# Tuning a minibinder against an Apiospora EthD domain-containing protein

Target, an EthD domain-containing protein from Apiospora (possibly one domain of it): MLIAYPATSIFNSTYYLTNHVPAVAKAWKPYGLTGYRALQPRAGSGSDPYVVIFEAEWPDMDAINDMLTRTPAEEKKRFEEDEKKFTNKAPVVWFMGVGAQG

Starting binder, 83 residues: SNSEESKEGYRKMIKELLEAVDNGEDIRKVIEKLLKDGSLERAENLLEQAQEVSQEEGFSYRLMLIIFNIQQYIEELKEAQAQ

The two are predicted to dock like this:
Amino acid sequence: MLIAYPATSIFNSTYYLTNHVPAVAKAWKPYGLTGYRALQPRAGSGSDPYVVIFEAEWPDMDAINDMLTRTPAEEKKRFEEDEKKFTNKAPVVWFMGVGAQG
Amino acid sequence: SNSEESKEGYRKMIKELLEAVDNGEDIRKVIEKLLKDGSLERAENLLEQAQEVSQEEGFSYRLMLIIFNIQQYIEELKEAQAQ
Repeated sequence: MLIAYPATSIFNSTYYLTNHVPAVAKAWKPYGLTGYRALQPRAGSGSDPYVVIFEAEWPDMDAINDMLTRTPAEEKKRFEEDEKKFTNKAPVVWFMGVGAQG
Repeated sequence: SNSEESKEGYRKMIKELLEAVDNGEDIRKVIEKLLKDGSLERAENLLEQAQEVSQEEGFSYRLMLIIFNIQQYIEELKEAQAQ
């Protein structure tokens, strides 16, 4: 699962990394989140298309479906409102399998 | 012109999918109904429009669920064509 915010976003990386990401990870762990990482452009690399790429690792697609359908409505709303605290643009979201890893 | 009319048609399907989410419907079955012909091209166009709607309206679990189900349907179509 990848969540990527466009490089054209007005983005508060400190809030995202220290407040939003830990809260989301805690909320997703009961549904089987096995790991995550947030990838940022290196300093001086001004051609990156995304300001941050968040990668969430899941055991299978059923775990993702459970998270999407069983998260309480109040919690969904809380995270959707929290989005507005760090970005002015919505992310792009992809659901993909691991083809290889090292 | 024609691409705008096609875009409008796919946007209408996404509105129907959003309503289906709100009503607790099986989103996969709604996608299959909307895309009866099993066209990979139409499914990919629907996905593109769902991503654009997400970028315009903001992040939501509703739109993530729709995108998730369209992507699973696309992967199934690709697997069927590869055999």

The site combined a helical face of the target, including Met61, Leu68 and Glu80, with Pro91, the strand around Val93, and Phe95. The binder met it with helix 3, helix 4 and the loop between them. Structures and mutation effects alike came from computational prediction, not measurement.

Each mutant was made from, and compared with, the current lead, initially the starting binder. Mutations always refer to the binder.

## Mutant 1

Gln51Trp, Met64Trp, Leu65Ser and Phe68Gln were together predicted to be severely damaging. Binder Gln51 had hydrogen-bonded to the target's Val93 backbone, while Met64, Leu65 and Phe68 surrounded target Leu68. The mutant could not be placed reliably. Crowding from the tryptophans and the loss of nonpolar surface were both plausible causes.

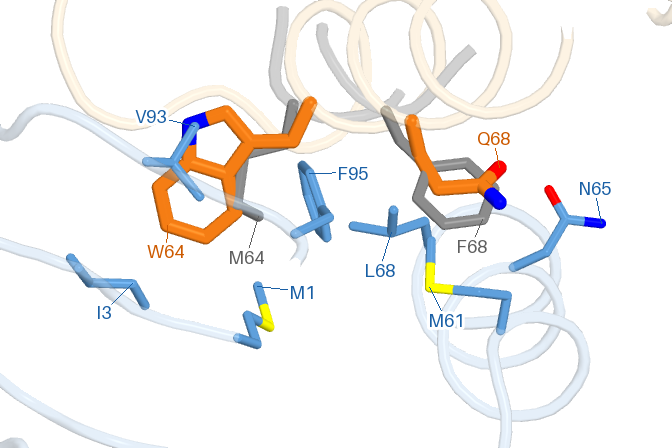
Met64Trp and Phe68Gln near target Met61, Leu68 and Phe95, with old side chains gray, new ones orange and target residues blue. The close-ups each come from a single predicted structure, whose polar contacts are dashed; the description keeps to bonds found in a majority of the models.

## Mutant 2

With Gln55Asp, Phe59Lys, Ser60Asn and Gln71Tyr, the binder was predicted to bind far worse. In the loop, Phe59 had rested against target Glu80, Glu83 and Pro91, whereas lysine only grazed Glu80. Tyr71 stayed against target Phe95 but lacked glutamine's hydrogen bond to its backbone. New hydrogen bonds from Asn60 to target Glu80 and Glu83 apparently could not compensate.

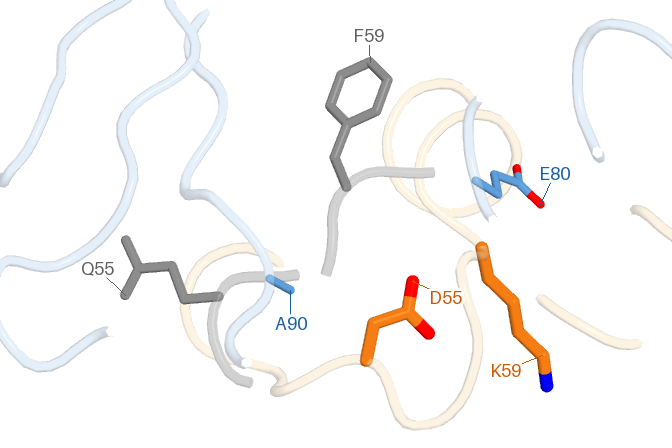
Phe59Lys and Gln55Asp near target Glu80 and Ala90, with the old binder laid onto the new pose.

## Mutant 3

The predicted effect of Gln51Arg, Gly58Asp, Tyr61Lys and Phe68Ile was strongly negative. No trustworthy complex emerged. Binder Tyr61, on helix 4, had hydrogen-bonded to target Trp28 and nestled among Met67, Leu68, Thr71, Lys76 and Glu80. A flexible, charged lysine probably replaced that ring poorly, although the other mutations could also have contributed.

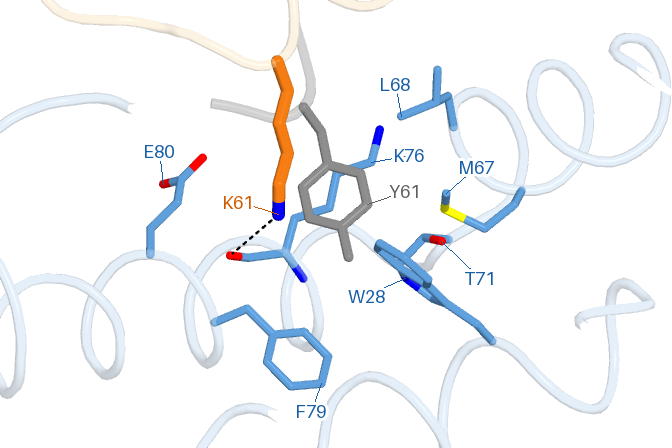
Tyr61Lys among target Trp28, Met67, Leu68 and Lys76.

## Mutant 4

Ser54Asp, on helix 3, was predicted to be harmful. Serine had lightly brushed target Ala90 and Pro91, and aspartate extended this faint contact to Val92 and Val93. Binder Phe59 gained a backbone hydrogen bond to target Glu83, while Tyr61 lost its packing against Glu80. A charge beside such nonpolar residues may have shed water without finding a partner.

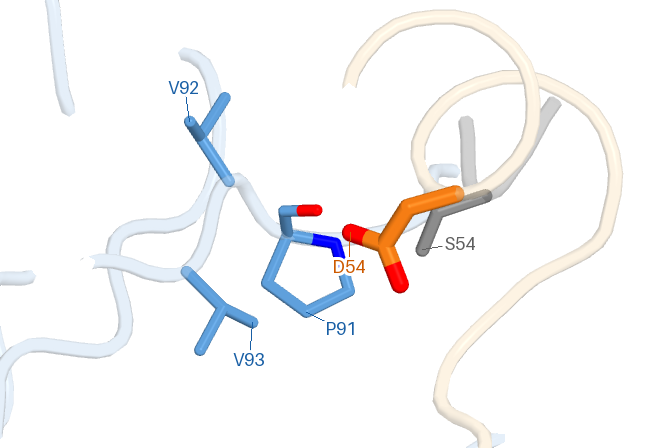
Ser54Asp beside target Pro91, Val92 and Val93.

## Mutant 5

Gln51Tyr, Phe59Trp, Ser60Val and Tyr61Phe gave a mutant predicted to bind worse. Tyr51 kept the bond to the target's Val93 backbone, and Val60 reached target Pro91 and Val93, but Trp59 made little contact. Phe61 lost the hydrogen bond to target Trp28 and moved toward His20, Phe79 and Glu83. This suggested a rearranged loop, with no single mutation clearly responsible.

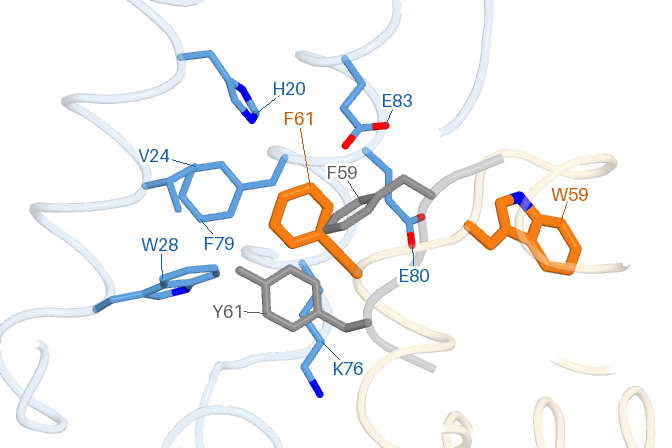
Tyr61Phe and Phe59Trp near target His20, Trp28, Phe79 and Glu83.

## Mutant 6

Combining Phe59Arg, Tyr61Val, Phe68Val and Gln71Phe was predicted to be very harmful, and the binder's position became uncertain. The rings at binder positions 61 and 68 had each covered a broad patch of the target's helical face. Short, branched valines probably could not fill those spaces, and they also suit helices poorly.

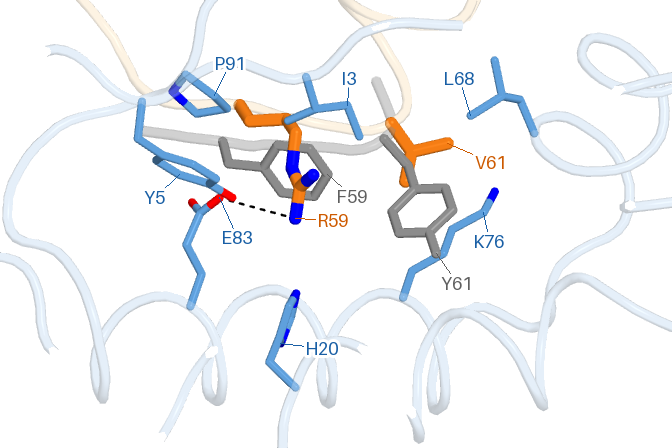
Tyr61Val and Phe59Arg near target Leu68, Lys76, Glu83 and Pro91.

## Mutant 7

Phe59His was predicted to be tolerated, with no clear gain, so the current lead stayed. Histidine preserved the contacts with target Glu83 and Pro91 and gave up the one with Glu80. A smaller, more polar ring seemed sufficient at this loop position.

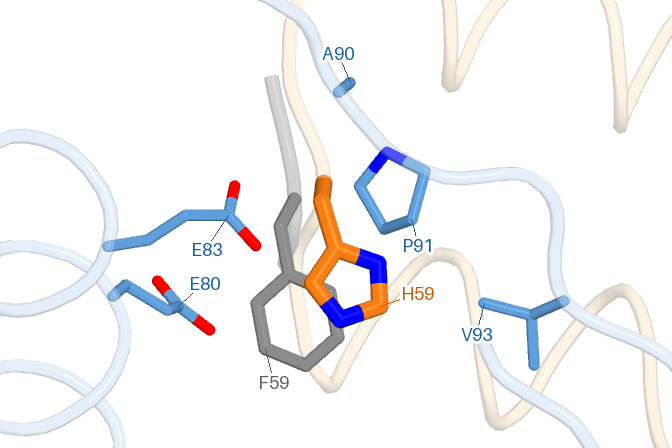
Phe59His beside target Glu80, Glu83 and Pro91.

## Mutant 8

For Gln55Phe, Gly58Met, Leu65Tyr and Phe68Ser, the predicted effect was negative. Phe55 reached target Pro6 and Val92, Met58 reached Glu83 and Lys89, and Tyr65 added Asn65 to leucine's contacts. Ser68 hydrogen-bonded to target Asn65 but no longer covered Met61, Ile64 or Leu68. Binder Gln51 also lost its bond to target Val93. The added contacts may have been worth less than these losses.

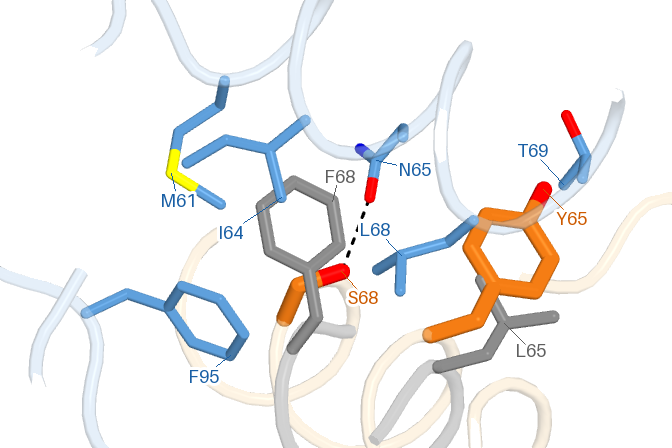
Phe68Ser and Leu65Tyr facing target Met61, Ile64, Asn65 and Leu68.

## Mutant 9

Gln55Tyr, Phe59His, Phe68Trp and Gln71Phe were predicted to be damaging as a group. Trp68 retained phenylalanine's contacts and added a hydrogen bond to the target's Met61 backbone, while Tyr55 reached target Pro6. Phe71 lay against target Trp94 and Phe95, but its side chain could not hydrogen-bond to the backbone there. Since Phe59His alone had been harmless, suspicion fell on the other mutations.

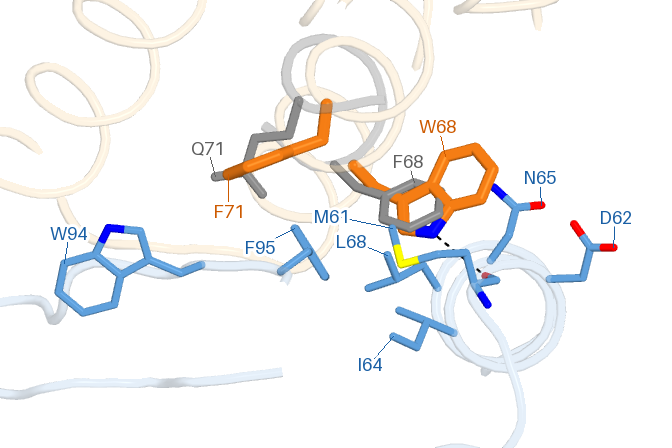
Phe68Trp and Gln71Phe near target Met61, Trp94 and Phe95.

## Mutant 10

A mutant carrying Gln51Met, Gly58Ile, Phe59Arg and Gln71Val was predicted to bind worse. Ile58 spread over target Glu83, Lys84 and the stretch from Thr87 to Ala90, while Arg59 only skimmed Glu80. Met51 and Val71 lacked the glutamine amides that had bonded to the target backbone at Val93 and Phe95. Extra loop packing seemed a poor substitute for those bonds.

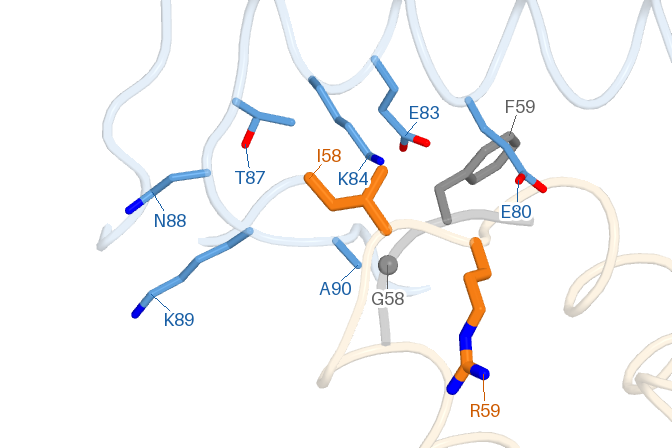
Gly58Ile and Phe59Arg near target Glu80, Glu83, Lys84 and Thr87 to Ala90.

## Mutant 11

Ser54Leu was predicted to be advantageous and became the current lead. Where serine had made only glancing contacts, leucine settled against target Val93. Taken with the harmful aspartate at this position, the result suggested that this patch of the target preferred a nonpolar side chain long enough to reach it.

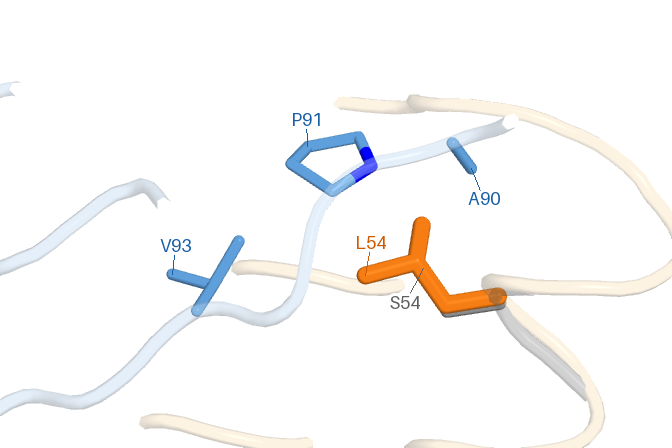
Ser54Leu beside target Ala90, Pro91 and Val93.

## Mutant 12

The predicted effect of Gln71Arg, on helix 4, was negative. Arginine exchanged glutamine's hydrogen bond and packing at target Phe95 for a bond to the Val93 backbone and contact with Trp94. Binder Ile67 also lost touch with target Phe95, and Phe59 its packing against Glu83. Glutamine's shorter reach and neutral amide probably fitted this spot better.

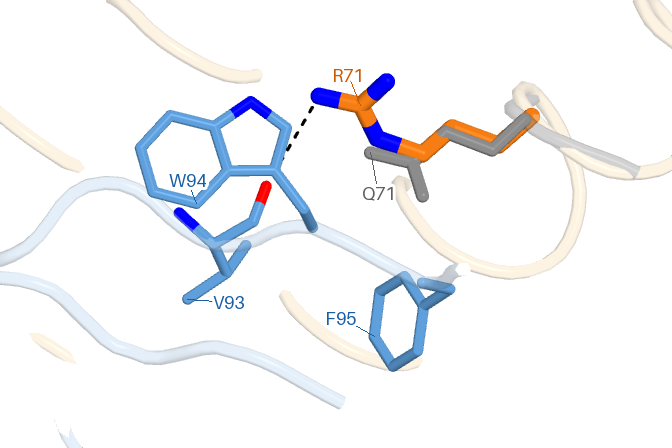
Gln71Arg along target Val93, Trp94 and Phe95.

## Mutant 13

Phe59Arg was predicted to be harmless but no improvement, and it was not kept. Arginine held on to target Pro91, reached Ile3 and Val93, hydrogen-bonded to His20 and formed a salt bridge with Glu83. These richer contacts did not explain the flat outcome, though the cost of partly burying a charge may have offset them.

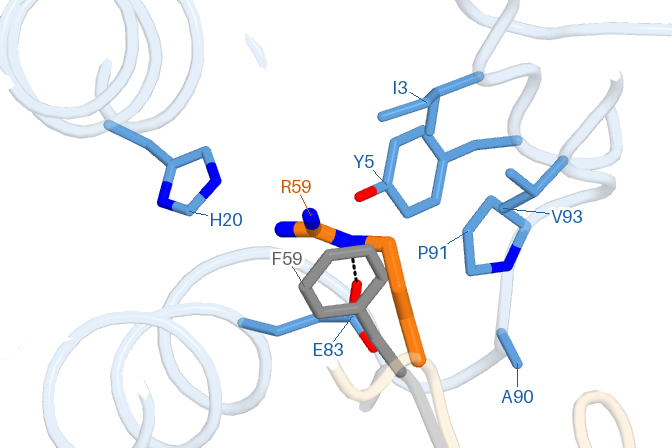
Phe59Arg among target Ile3, His20, Glu83 and Pro91.

## Mutant 14

Together, Gln55Arg, Phe59Trp, Ile67Val and Phe68Tyr were predicted to bind much worse. In the current lead, Gln55 hydrogen-bonded to the target backbone at Ala90 and Pro91, and arginine lost those bonds. Yet Trp59 still met target Pro91, Val67 still met Phe95, and Tyr68 added a bond to the Met61 backbone. The contacts accounted only partly for so large a drop.

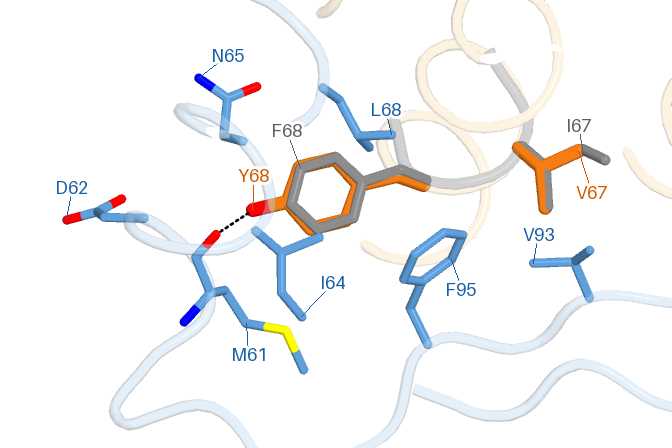
Phe68Tyr and Ile67Val near target Met61, Ile64 and Phe95.

## Mutant 15

Gln51Val, Gln55Phe, Tyr61Trp and Gln71Phe were predicted to be highly damaging. Trp61 occupied tyrosine's pocket and touched target Phe79, though without the hydrogen bond to Trp28. Val51 fell out of contact, Phe55 met target Pro6, and Phe71 met Met61, Phe95 and Met96. None could reproduce the glutamines' bonds to the target backbone, a likely source of the decline.

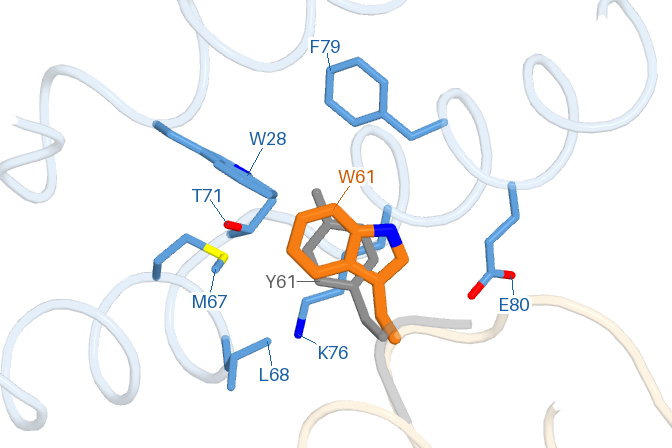
Tyr61Trp among target Trp28, Met67, Leu68 and Phe79.

## Mutant 16

With Leu47Phe, Tyr61Arg, Leu65His and Ile67Glu, the predicted effect was sharply negative. Position 47 remained out of contact, and His65 kept leucine's partners, target Leu68 and Thr69. Arg61 abandoned target Met67, Leu68 and Thr71, and Glu67 left Phe95. Binder Gln51, Leu54 and Met64 all lost their hold on target Val93. Charges at these largely nonpolar contacts probably unsettled the wider interface.

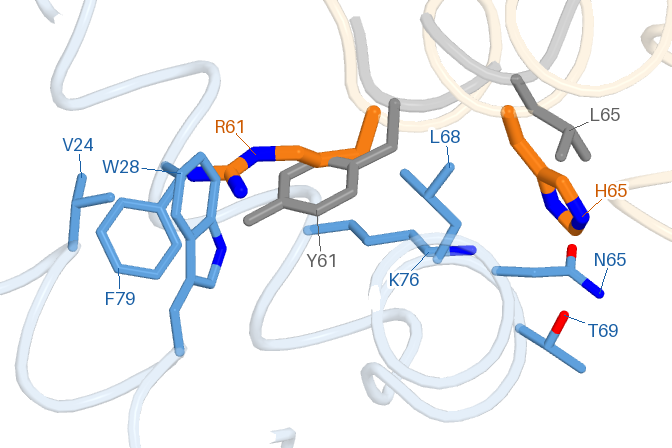
Tyr61Arg and Leu65His near target Trp28, Leu68, Thr69 and Lys76.

## Mutant 17

Tyr61Phe, Arg62Asp, Phe68Leu and Asn69Trp, all on helix 4, were predicted to be helpful, and all joined Ser54Leu in the current lead. Phe61 gave up the hydrogen bond to target Trp28 but, unlike in mutant 5, stayed in tyrosine's pocket, adding Phe79. The smaller Leu68 still covered target Met61, Ile64 and Phe95.

Binder positions 62 and 69 had not engaged the target consistently. Now Asp62 formed a salt bridge with target Lys76, while Trp69 lay against target Met61 and Asn65 and hydrogen-bonded to the latter. Widening the interface while keeping its center nonpolar plausibly helped, but no mutation could be credited separately.

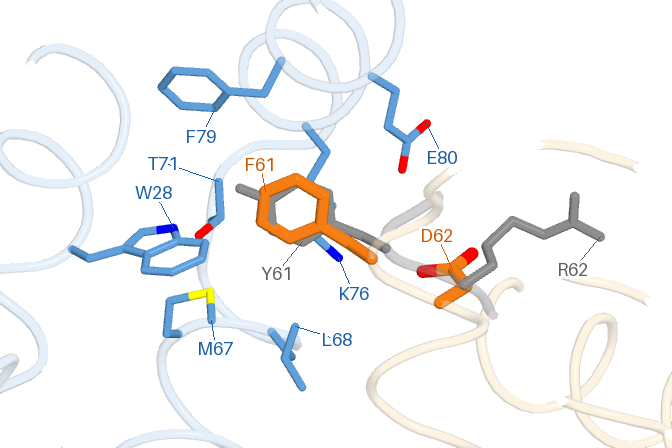
Tyr61Phe and Arg62Asp near target Trp28, Lys76, Phe79 and Glu80.

## Mutant 18

Gly58Ser, Phe59Ala, Met64Tyr and Leu68Gly were predicted to be very damaging, and were discarded. Ala59 lost target Pro91, and Gly68 had no side chain to cover target Met61 and Ile64. Met64 had sat among target Met1, Leu68, Val93 and Phe95, whereas tyrosine lay by Glu83, Ala90 and Pro91. The binder shifted, pulling Gln51 and Leu54 off target Val93, probably because its central packing had been disrupted.

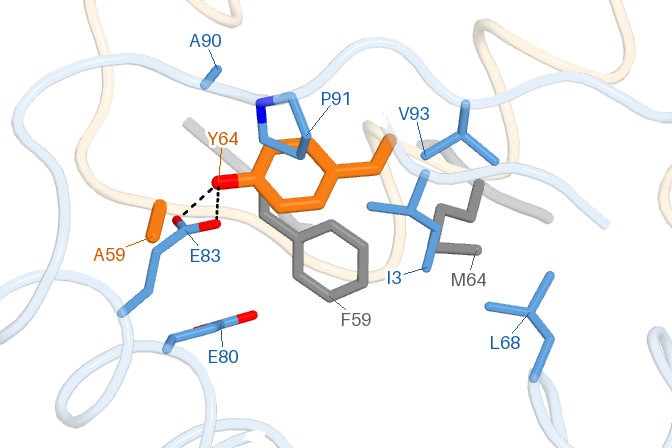
Met64Tyr and Phe59Ala near target Leu68, Glu83, Pro91 and Val93.

## What the predictions favored

Mutant 17 was the best design overall, carrying Ser54Leu, Tyr61Phe, Arg62Asp, Phe68Leu and Asn69Trp. It had a confidently modelled interface and was predicted to bind far better than the starting binder.

Final sequence: SNSEESKEGYRKMIKELLEAVDNGEDIRKVIEKLLKDGSLERAENLLEQAQEVLQEEGFSFDLMLIILWIQQYIEELKEAQAQ

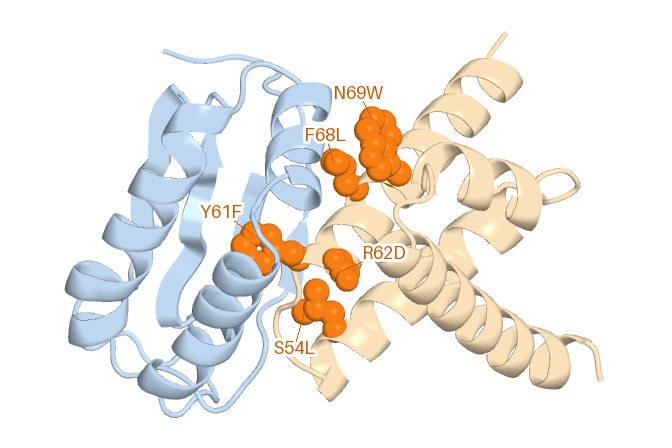
The final complex, with the target pale blue, the binder pale orange and side chains that differ from the start as orange spheres.

The predictions favored a nonpolar center: a ring at binder position 61 against target Met67, Leu68 and Phe79, with Met64, Leu65, Ile67 and Leu68 covering the surface around target Ile64, Leu68 and Phe95. Leucine at binder position 54, against target Pro91 and Val93, was the only gain traced to a single mutation.

Around that center, they favored binder glutamines at 51, 55 and 71, bonded to the target backbone at Val93, Pro91 and Phe95. The best design also paired binder Asp62 with target Lys76, binder Arg28 with target Asp62, and binder Trp69 with target Met61 and Asn65, though none was tested alone. Binder position 59 was more permissive, accepting phenylalanine, histidine or arginine.

The predictions argued against aspartate at binder position 54 and arginine at 71. Less directly, since these came in combinations, they disfavored charges at 61 or 67, very small side chains at 68, bulky rings at 64, and trading the glutamines' backbone bonds for extra packing.